# Fitting an antibody to the repressor SmtB

A glutamate sits at the end of a helix in SmtB, an HTH-type transcriptional repressor from Corynebacterium. Its acidic side chain lies between a patch of hydrophobic helical residues and a loop rich in charge. Here we follow variants of an antibody Fv modelled against this mixed surface. All structures and binding outcomes are computational estimates, and none has been measured.

Target: MPEHTDASSALHAHNRAASTVLGALGSEIRISILALLIEREYLVSELVTQLHRPQPLISQHLRVLKNAGIVVSHPQGRSRCYRLRTPELSDLFREIISLAATAHQYLPPATSAHTATQSDVD

Starting Fv: VH: QVQLQESGPGLVKPSETLSLTCTVSGFSVLLYYHHWVRQAPGKGLEWLGVIFLTFLTNYNTPFTSRLTISVDTSKNQFSLKLSSVTAADTAVYYCARSDRPAFDHWGQGTLVTVSS VL: EIVLTQSPDFQSVTPKEKVTITCRASQSVGSALHWYQQKPDQSPKLLIKHATTLVSGIPSRFSGSGSGTDFTLTINSLEAEDAATYYCQQNRPDSITFGQGTKLEIK

In silico complex, binder last:
Amino acid sequence: MPEHTDASSALHAHNRAASTVLGALGSEIRISILALLIEREYLVSELVTQLHRPQPLISQHLRVLKNAGIVVSHPQGRSRCYRLRTPELSDLFREIISLAATAHQYLPPATSAHTATQSDVD
Amino acid sequence: QVQLQESGPGLVKPSETLSLTCTVSGFSVLLYYHHWVRQAPGKGLEWLGVIFLTFLTNYNTPFTSRLTISVDTSKNQFSLKLSSVTAADTAVYYCARSDRPAFDHWGQGTLVTVSS
Amino acid sequence: EIVLTQSPDFQSVTPKEKVTITCRASQSVGSALHWYQQKPDQSPKLLIKHATTLVSGIPSRFSGSGSGTDFTLTINSLEAEDAATYYCQQNRPDSITFGQGTKLEIK
């Protein structure tokens, strides 16, 4: 057991925060949104067009990313513009892709559609 | 060292499909946005399209019906196919990488001539 | 589609002189404008990104300015090796376009 309540409490708070961030990243559609955002900022309407998904769904997932502190937004005209909160998040995303590429080597060759599946709850 | 190198046939007949491959080294093809840009003889630069990962593509509007860009991760390559070519498609074709989102690395370019 | 119009199309210049090349966008691109140098039979080389940021390894005689629709590339003291064609490029999500190019020759 930890010797002090403060140390144990700080560890639980940190683990909860880390769990929240990881949970926000654990979605194929949110990974697709981030794949766009590592290059540049996007309007919601542009994300809808690029990902071929309904705007309510895109907005729902953007809210998850924003609440986890991964993206920020600002108004632009009648729409909102989203970007990664810090450049370091782009580096993190590239590390995740590298790890996923290693894991992918153990999967059977893909013979199906080129688009991400909707394995997330829509 | 970061390198991109185009390869493919230099001569293509009208109505056929132009097919080029870009081999990247010094980094994984999955980690950056990759583009095809072309330049007709004596003319300026024309962006054709982009791919990220194996599936996230965007094509310049005049080419949306004829252009396919794809990735082969096992070979660290990405490719261009342009169908139904005409003499107007004669150009030097470049592959390039972007990062936020300036084109920071380019291949040497390869001339493709569309001729009978 | 955002059209980028460069001026001049061609300029013959004397070494050591200051050279200014302009790029005008048909719509605002904010600071998302980049400059490239292309020498004969070579691929383009990135000089300036985001309108004003000099790329590492590019000589400090090159500079960029502007935002929105009007942009400028400046070469403060032209060297003979700077003879090339220069392109501006913008990259809104649905459209990446280049200016028509500005060719610089040494007088």
């Amino acid at each position: 057991m930890p010797e002090h309540t403060d140390a144990s409490s700080a560890l639980h708070a940190h683990n909860r925060a880390a769990s929240t961030v990881l949970g926000a990243l654990g979605s194929e559609i949110r990974i697709s949104i981030l794949a766009l955002l590592i290059e540049r900022e996007y309007l919601v309407s542009e994300l809808v067009t690029q990902l071929h998904r309904p705007q309510p769904l895109i907005s729902q997932h953007l809210r998850v990313l924003k609440n986890a502190g991964i993206v920020v937004s600002h108004p632009q005209g009648r729409s909102r513009c989203y970007r990664l909160r810090t450049p370091e998040l782009s580096d993190l995303f590239r590390e995740i892709i590298s790890l996923a590429a290693t894991a992918h080597q153990y999967l059977p060759p893909a013979t199906s559609a080129h688009t991400a599946t909707q394995s997330d709850v829509d | 060292q970061v390198q991109l190198q185009e390869s493919g046939p230099g001569l293509v007949k009208p109505s056929e499909t132009l097919s080029l491959t870009c081999t990247v080294s010094g980094f994984s093809v999955l980690l950056y946005y990759h583009h095809w840009v072309r330049q007709a003889p004596g003319k300026g630069l024309e962006w054709l399209g982009v791919i990220f990962l194996t599936f996230l593509t965007n094509y310049n509007t005049p080419f949306t019906s004829r252009l396919t860009i794809s990735v082969d991760t096992s070979k660290n390559q990405f490719s261009l196919k342009l169908s139904s070519v005409t003499a107007a498609d004669t150009a030097v074709y470049y592959c390039a990488r972007s990062d936020r989102p300036a084109f920071d690395h380019w291949g040497q370019g390869t001339l493709v001539t569309v001729s009978s | 589609e955002i059209v980028l119009t460069q001026s001049p199309d061609f300029q013959s210049v004397t070494p050591k002189e200051k050279v200014t090349i302009t790029c005008r966008a048909s719509q605002s691109v904010g600071s998302a404008l980049h400059w490239y140098q292309q020498k004969p039979d070579q691929s383009p080389k990135l000089l300036i990104k985001h309108a004003t940021t000099l790329v590492s390894g590019i000589p400090s005689r090159f500079s960029g300015s502007g935002s929105g629709t009007d942009f400028t590339l400046t070469i403060n003291s032209l060297e003979a090796e700077d003879a090339a064609t220069y392109y501006c490029q913008q990259n809104r999500p649905d459209s990446i376009t280049f200016g028509q190019g500005t060719k610089l020759e040494i007088k």

H: and L: mark the antibody's heavy and light chains, each numbered sequentially, and target residues have no prefix.

In the starting model, H:F52 and H:L53 cover the hydrophobic patch formed by A35, I38, F93 and I97. CDR-H3 gathers around the glutamate, E39, while CDR-H1 meets R94 and CDR-L3 lies against R40, Y42 and E46. Each variant is built from the current lead and compared with it, beginning with this design.

## The heavy chain around E39 and R94

What does H:S98R do in CDR-H3? The variant is predicted to bind more weakly. Serine hydrogen-bonds to E39, and although arginine offers a complementary charge, the model cannot place this variant with confidence. The longer side chain may not suit the space.

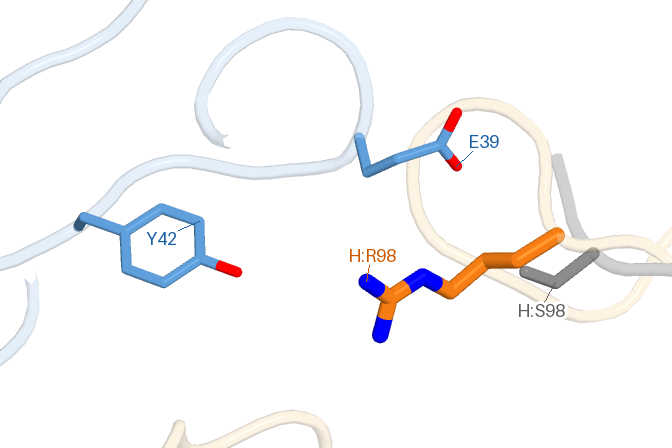
H:S98R near E39 and Y42, with the old side chain in gray, the new one in orange and target residues in blue. Dashes in these pictures mark polar contacts in a single prediction; the text follows the consensus of the predictions, so the two can differ.

How does H:R100G fare in the same loop? It is a predicted loss. H:R100 bonds to E39 through its backbone, which glycine could also do, yet no reliable pose emerges. Losing the side chain may leave the loop less well organized.

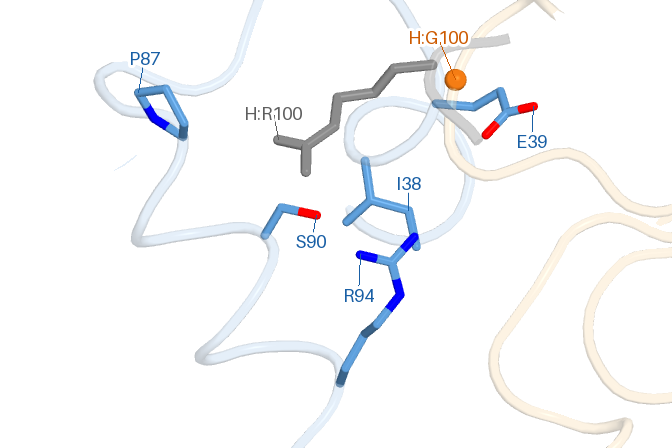
H:R100G laid onto the earlier design's pose, with I38, E39, P87, S90 and R94.

What about H:Y33K in CDR-H1? By the model, this variant is less likely to bind. Tyrosine rests against E39 and hydrogen-bonds to the backbone of A35. The lysine's position is uncertain, but a flexible, charged chain is probably a poor stand-in for a ring that both packs and positions a hydroxyl.

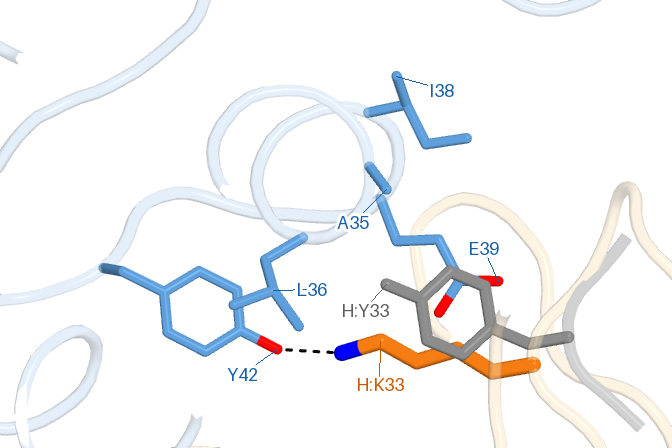
H:Y33K with A35, L36, I38, E39 and Y42.

Does H:L31H, also in CDR-H1, make a difference? It does: predicted binding weakens. Leucine lies against I97 while its backbone bonds to R94. The variant has no dependable pose, so we can only infer that the more polar histidine is a worse partner for I97.

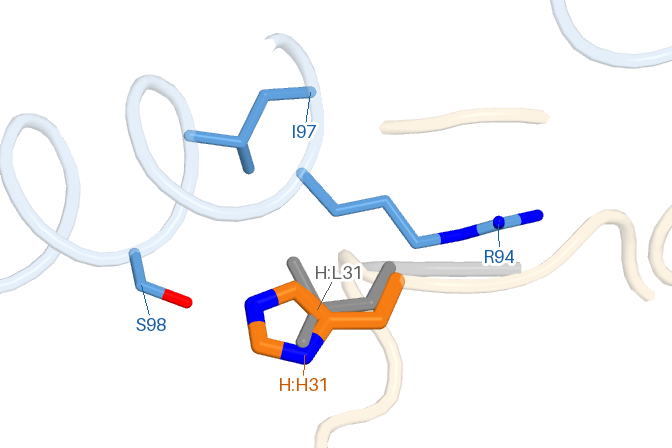
H:L31H laid onto the earlier design's pose, with R94, I97 and S98.

## CDR-L3 and the R40 loop

What happens with L:D94G in CDR-L3? The result is a predicted loss, and the starting design remains the current lead. The aspartate sits close to E46, so removing it might relieve repulsion between like charges. The model gives no trustworthy arrangement for the variant, however, and glycine's flexibility may cost more than any relief provides.

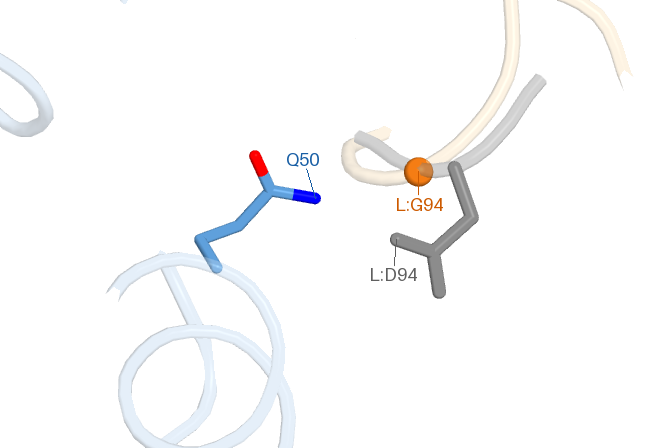
L:D94G laid onto the earlier design's pose, with Q50.

And L:P93S, one position earlier? This is a large predicted gain, and the variant becomes the current lead. Proline packs against R40, Y42 and E46, whereas serine only grazes R40. The new interactions appear elsewhere: L:D94 forms a salt bridge with R40 and a hydrogen bond to Y42, and H:N58 bonds to Q50. Proline's ring restricts the backbone, so replacing it plausibly lets the loop and its neighbors settle into a better fit.

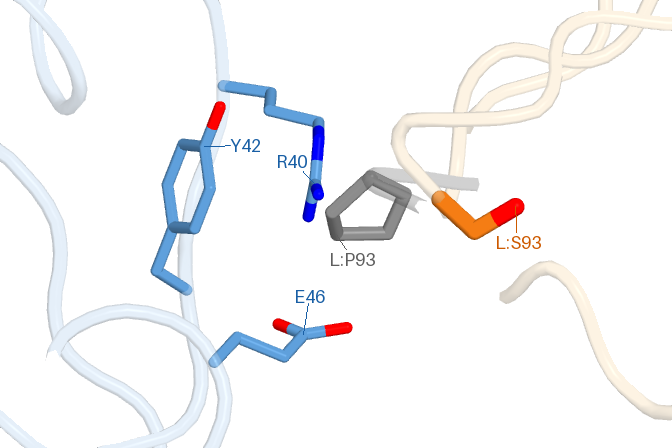
L:P93S with R40, Y42 and E46.

## CDR-H3 at the end of the helix

How does this lead respond to H:R100Y? It is predicted to bind more weakly, so arginine stays. In the current lead, H:R100 rests on P87 and bonds to its backbone, despite the like charge of nearby R94. Tyrosine lies against R40 instead, and the pose shifts. L:R92 gains a bond to the E41 backbone, but the bonds from H:N58 to Q50 and from L:D94 to Y42 disappear. Arginine's long, flexible side chain may support a placement that neither glycine nor tyrosine does.

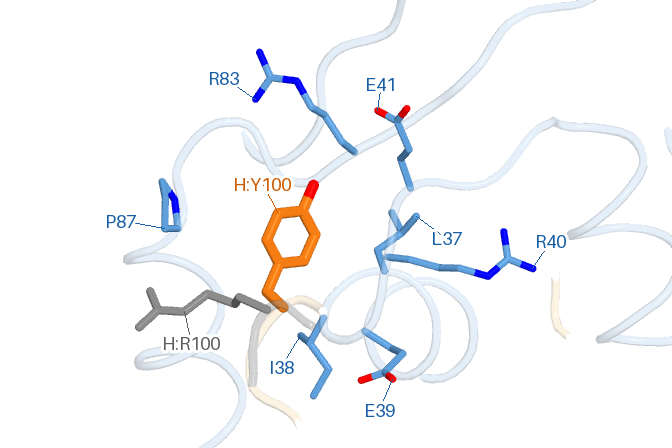
H:R100Y amid target residues including E39, R40, E41 and P87.

What does H:P101G do next door? The model makes this variant far more likely to bind, and it takes over as the current lead. Proline simply packs against E39, while glycine makes a backbone hydrogen bond to it, and the backbone of H:R100 now bonds to E39 too. Proline lacks the amide hydrogen that other residues can donate. Glycine supplies one and bends easily, which probably helps the loop cradle the carboxylate.

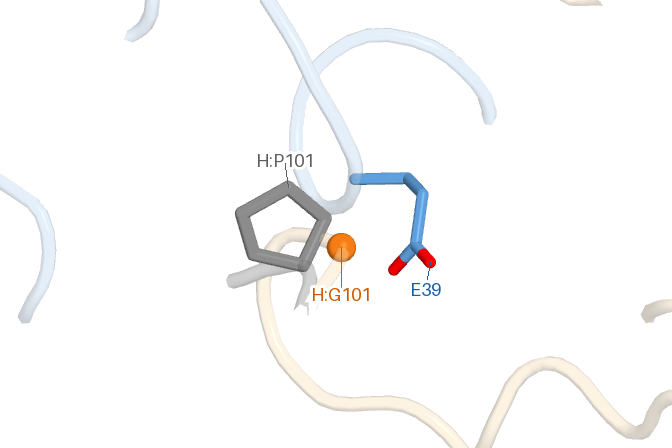
H:P101G beside E39.

How does H:S98R fare with that glycine in place? It is a large predicted loss, and serine is kept. Arginine does pack against E39 and form a salt bridge with it, and H:R100 gains one with D91. But the antibody shifts, the backbones of H:R100 and H:G101 let go of E39, and H:L53 leaves I97. The added charge pairs apparently cannot repay the disruption of a close fit.

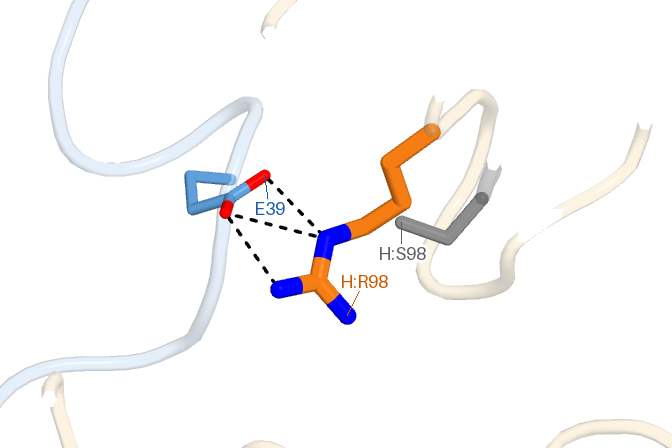
H:S98R beside E39.

## CDR-H2 and CDR-L3 along the site

Does H:N58Y in CDR-H2 matter? Predicted binding is about the same, and asparagine stays. Both side chains hydrogen-bond to Q50, and tyrosine also packs against it. That extra contact brings no evident benefit, which suggests that either polar group serves here.

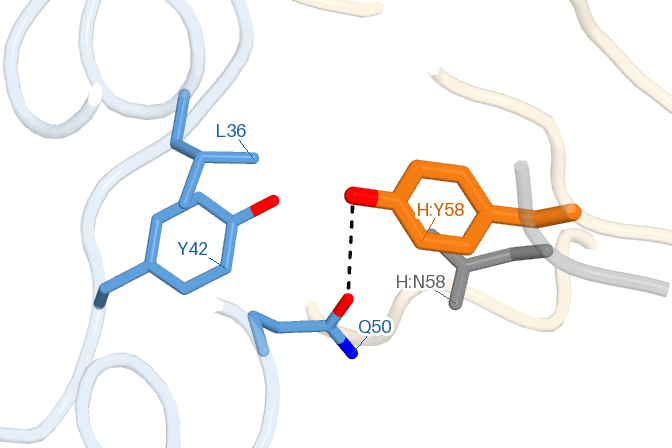
H:N58Y with L36, Y42 and Q50.

What comes of L:S93A in CDR-L3? The prediction hardly moves, so the current lead keeps serine. Alanine likewise only brushes R40. Elsewhere, H:G101 gains a backbone-to-backbone bond with E39, and L:D94 loses its bond to Y42. Since the serine hydroxyl seems dispensable, the earlier gain at this position probably comes from removing proline.

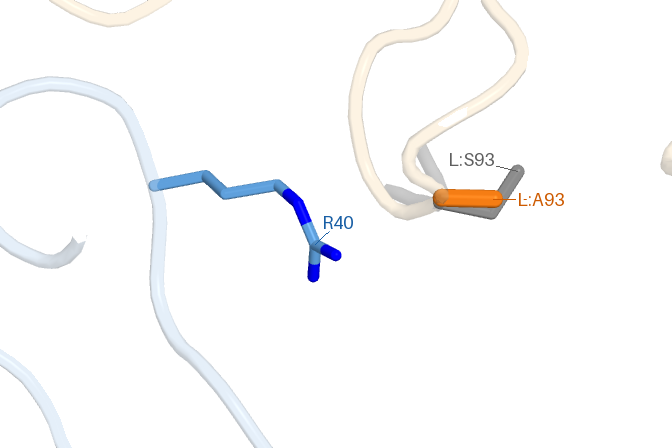
L:S93A beside R40.

How about L:N91P in the same loop? The variant is less likely to bind, by the model, and is set aside. Asparagine hydrogen-bonds to the E39 backbone in the current lead, whereas proline makes only glancing contact with R40. L:R92 picks up packing and a salt bridge with E41 and a bond to Q76, but L:D94 loses its bond to Y42. The missing polar side chain, a stiffer loop, or both could explain the result.

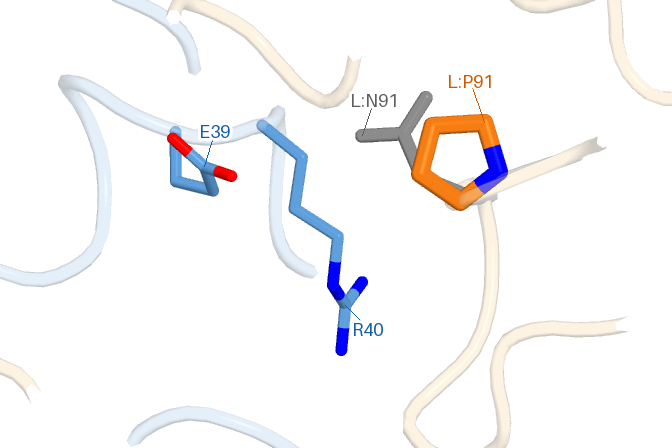
L:N91P with E39 and R40.

What is the effect of H:F55W in CDR-H2? This variant is predicted to bind more tightly and becomes the current lead. Phenylalanine has no consistent contact with the target, while tryptophan packs against the helical residues S32 and L51. Its larger ring system seems to span a gap, extending the contact surface beside the hydrophobic patch.

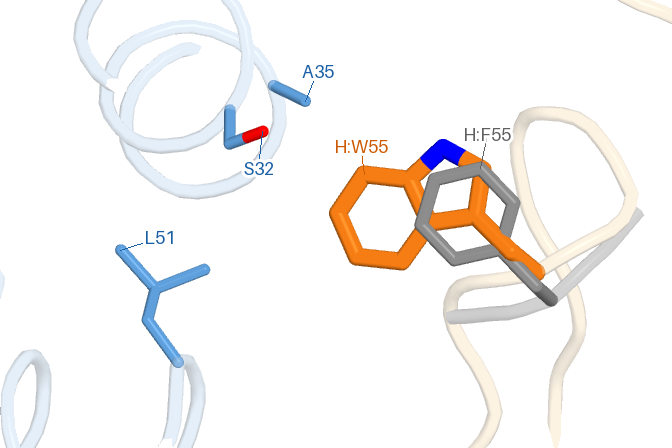
H:F55W with S32, A35 and L51.

## Beside the arginines R40 and R94

What does L:D94S change in CDR-L3? Predicted binding is essentially level, and aspartate is retained. In the current lead it forms a salt bridge with R40, bonds to Y42 and Q50, and packs against Y42. Serine makes just a hydrogen bond to R40, while L:R92 gains one to the E41 backbone. The contacts do not fully explain the tie, but the negative charge appears optional.

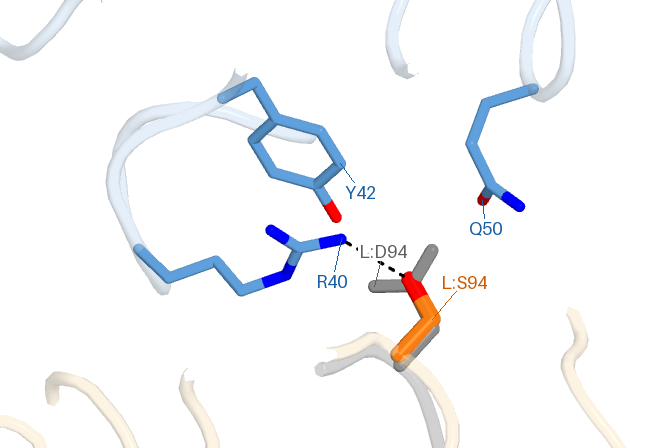
L:D94S with R40, Y42 and Q50.

Where does H:Y32F in CDR-H1 leave the design? It is about as likely to bind, by the model, so the current lead stands. Both rings lie against R94, suggesting that the tyrosine hydroxyl contributes little.

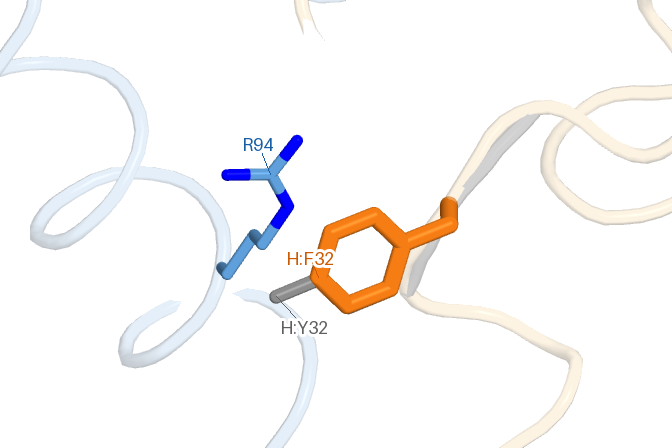
H:Y32F beside R94.

## What SmtB wants from a binder

The best design of the series carries L:P93S, H:P101G and H:F55W. It is predicted to bind far more tightly than the start, and its interface is modelled with confidence.

Final Fv: VH: QVQLQESGPGLVKPSETLSLTCTVSGFSVLLYYHHWVRQAPGKGLEWLGVIFLTWLTNYNTPFTSRLTISVDTSKNQFSLKLSSVTAADTAVYYCARSDRGAFDHWGQGTLVTVSS VL: EIVLTQSPDFQSVTPKEKVTITCRASQSVGSALHWYQQKPDQSPKLLIKHATTLVSGIPSRFSGSGSGTDFTLTINSLEAEDAATYYCQQNRSDSITFGQGTKLEIK

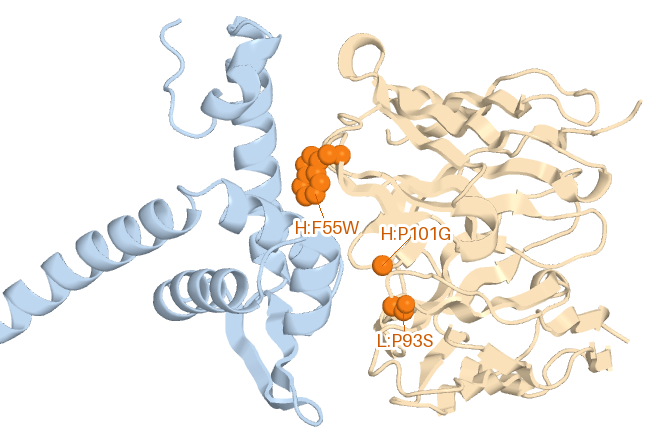
The whole final complex, with the target in pale blue, the binder in pale orange and side chains that differ from the start as orange spheres.

Around E39, the predictions favor close hydrogen bonding: a small serine at H:98, glycine at H:101 to offer its backbone, and arginine at H:100, which adds a backbone bond and rests on P87. Tyrosine at H:33 and asparagine at L:91 both fare better than the replacements tried.

On the helices, the favored design has leucine at H:31 against I97 and a large aromatic, tryptophan, at H:55 to reach S32 and L51. H:F52, H:L53 and H:L56 provide further packing, and H:D99 pairs with R94, though no variant tests these. There is more latitude elsewhere, with serine or alanine at L:93, aspartate or serine at L:94, asparagine or tyrosine at H:58, and tyrosine or phenylalanine at H:32.

The predictions argue against proline at H:101, L:91 and L:93, and against treating glycine as a general remedy, since it is a loss at H:100 and L:94 in the starting design. They also disfavor answering E39 with a long positive side chain at H:98 or H:33. In these models, the glutamate is best met by a hydroxyl and a closely fitting backbone.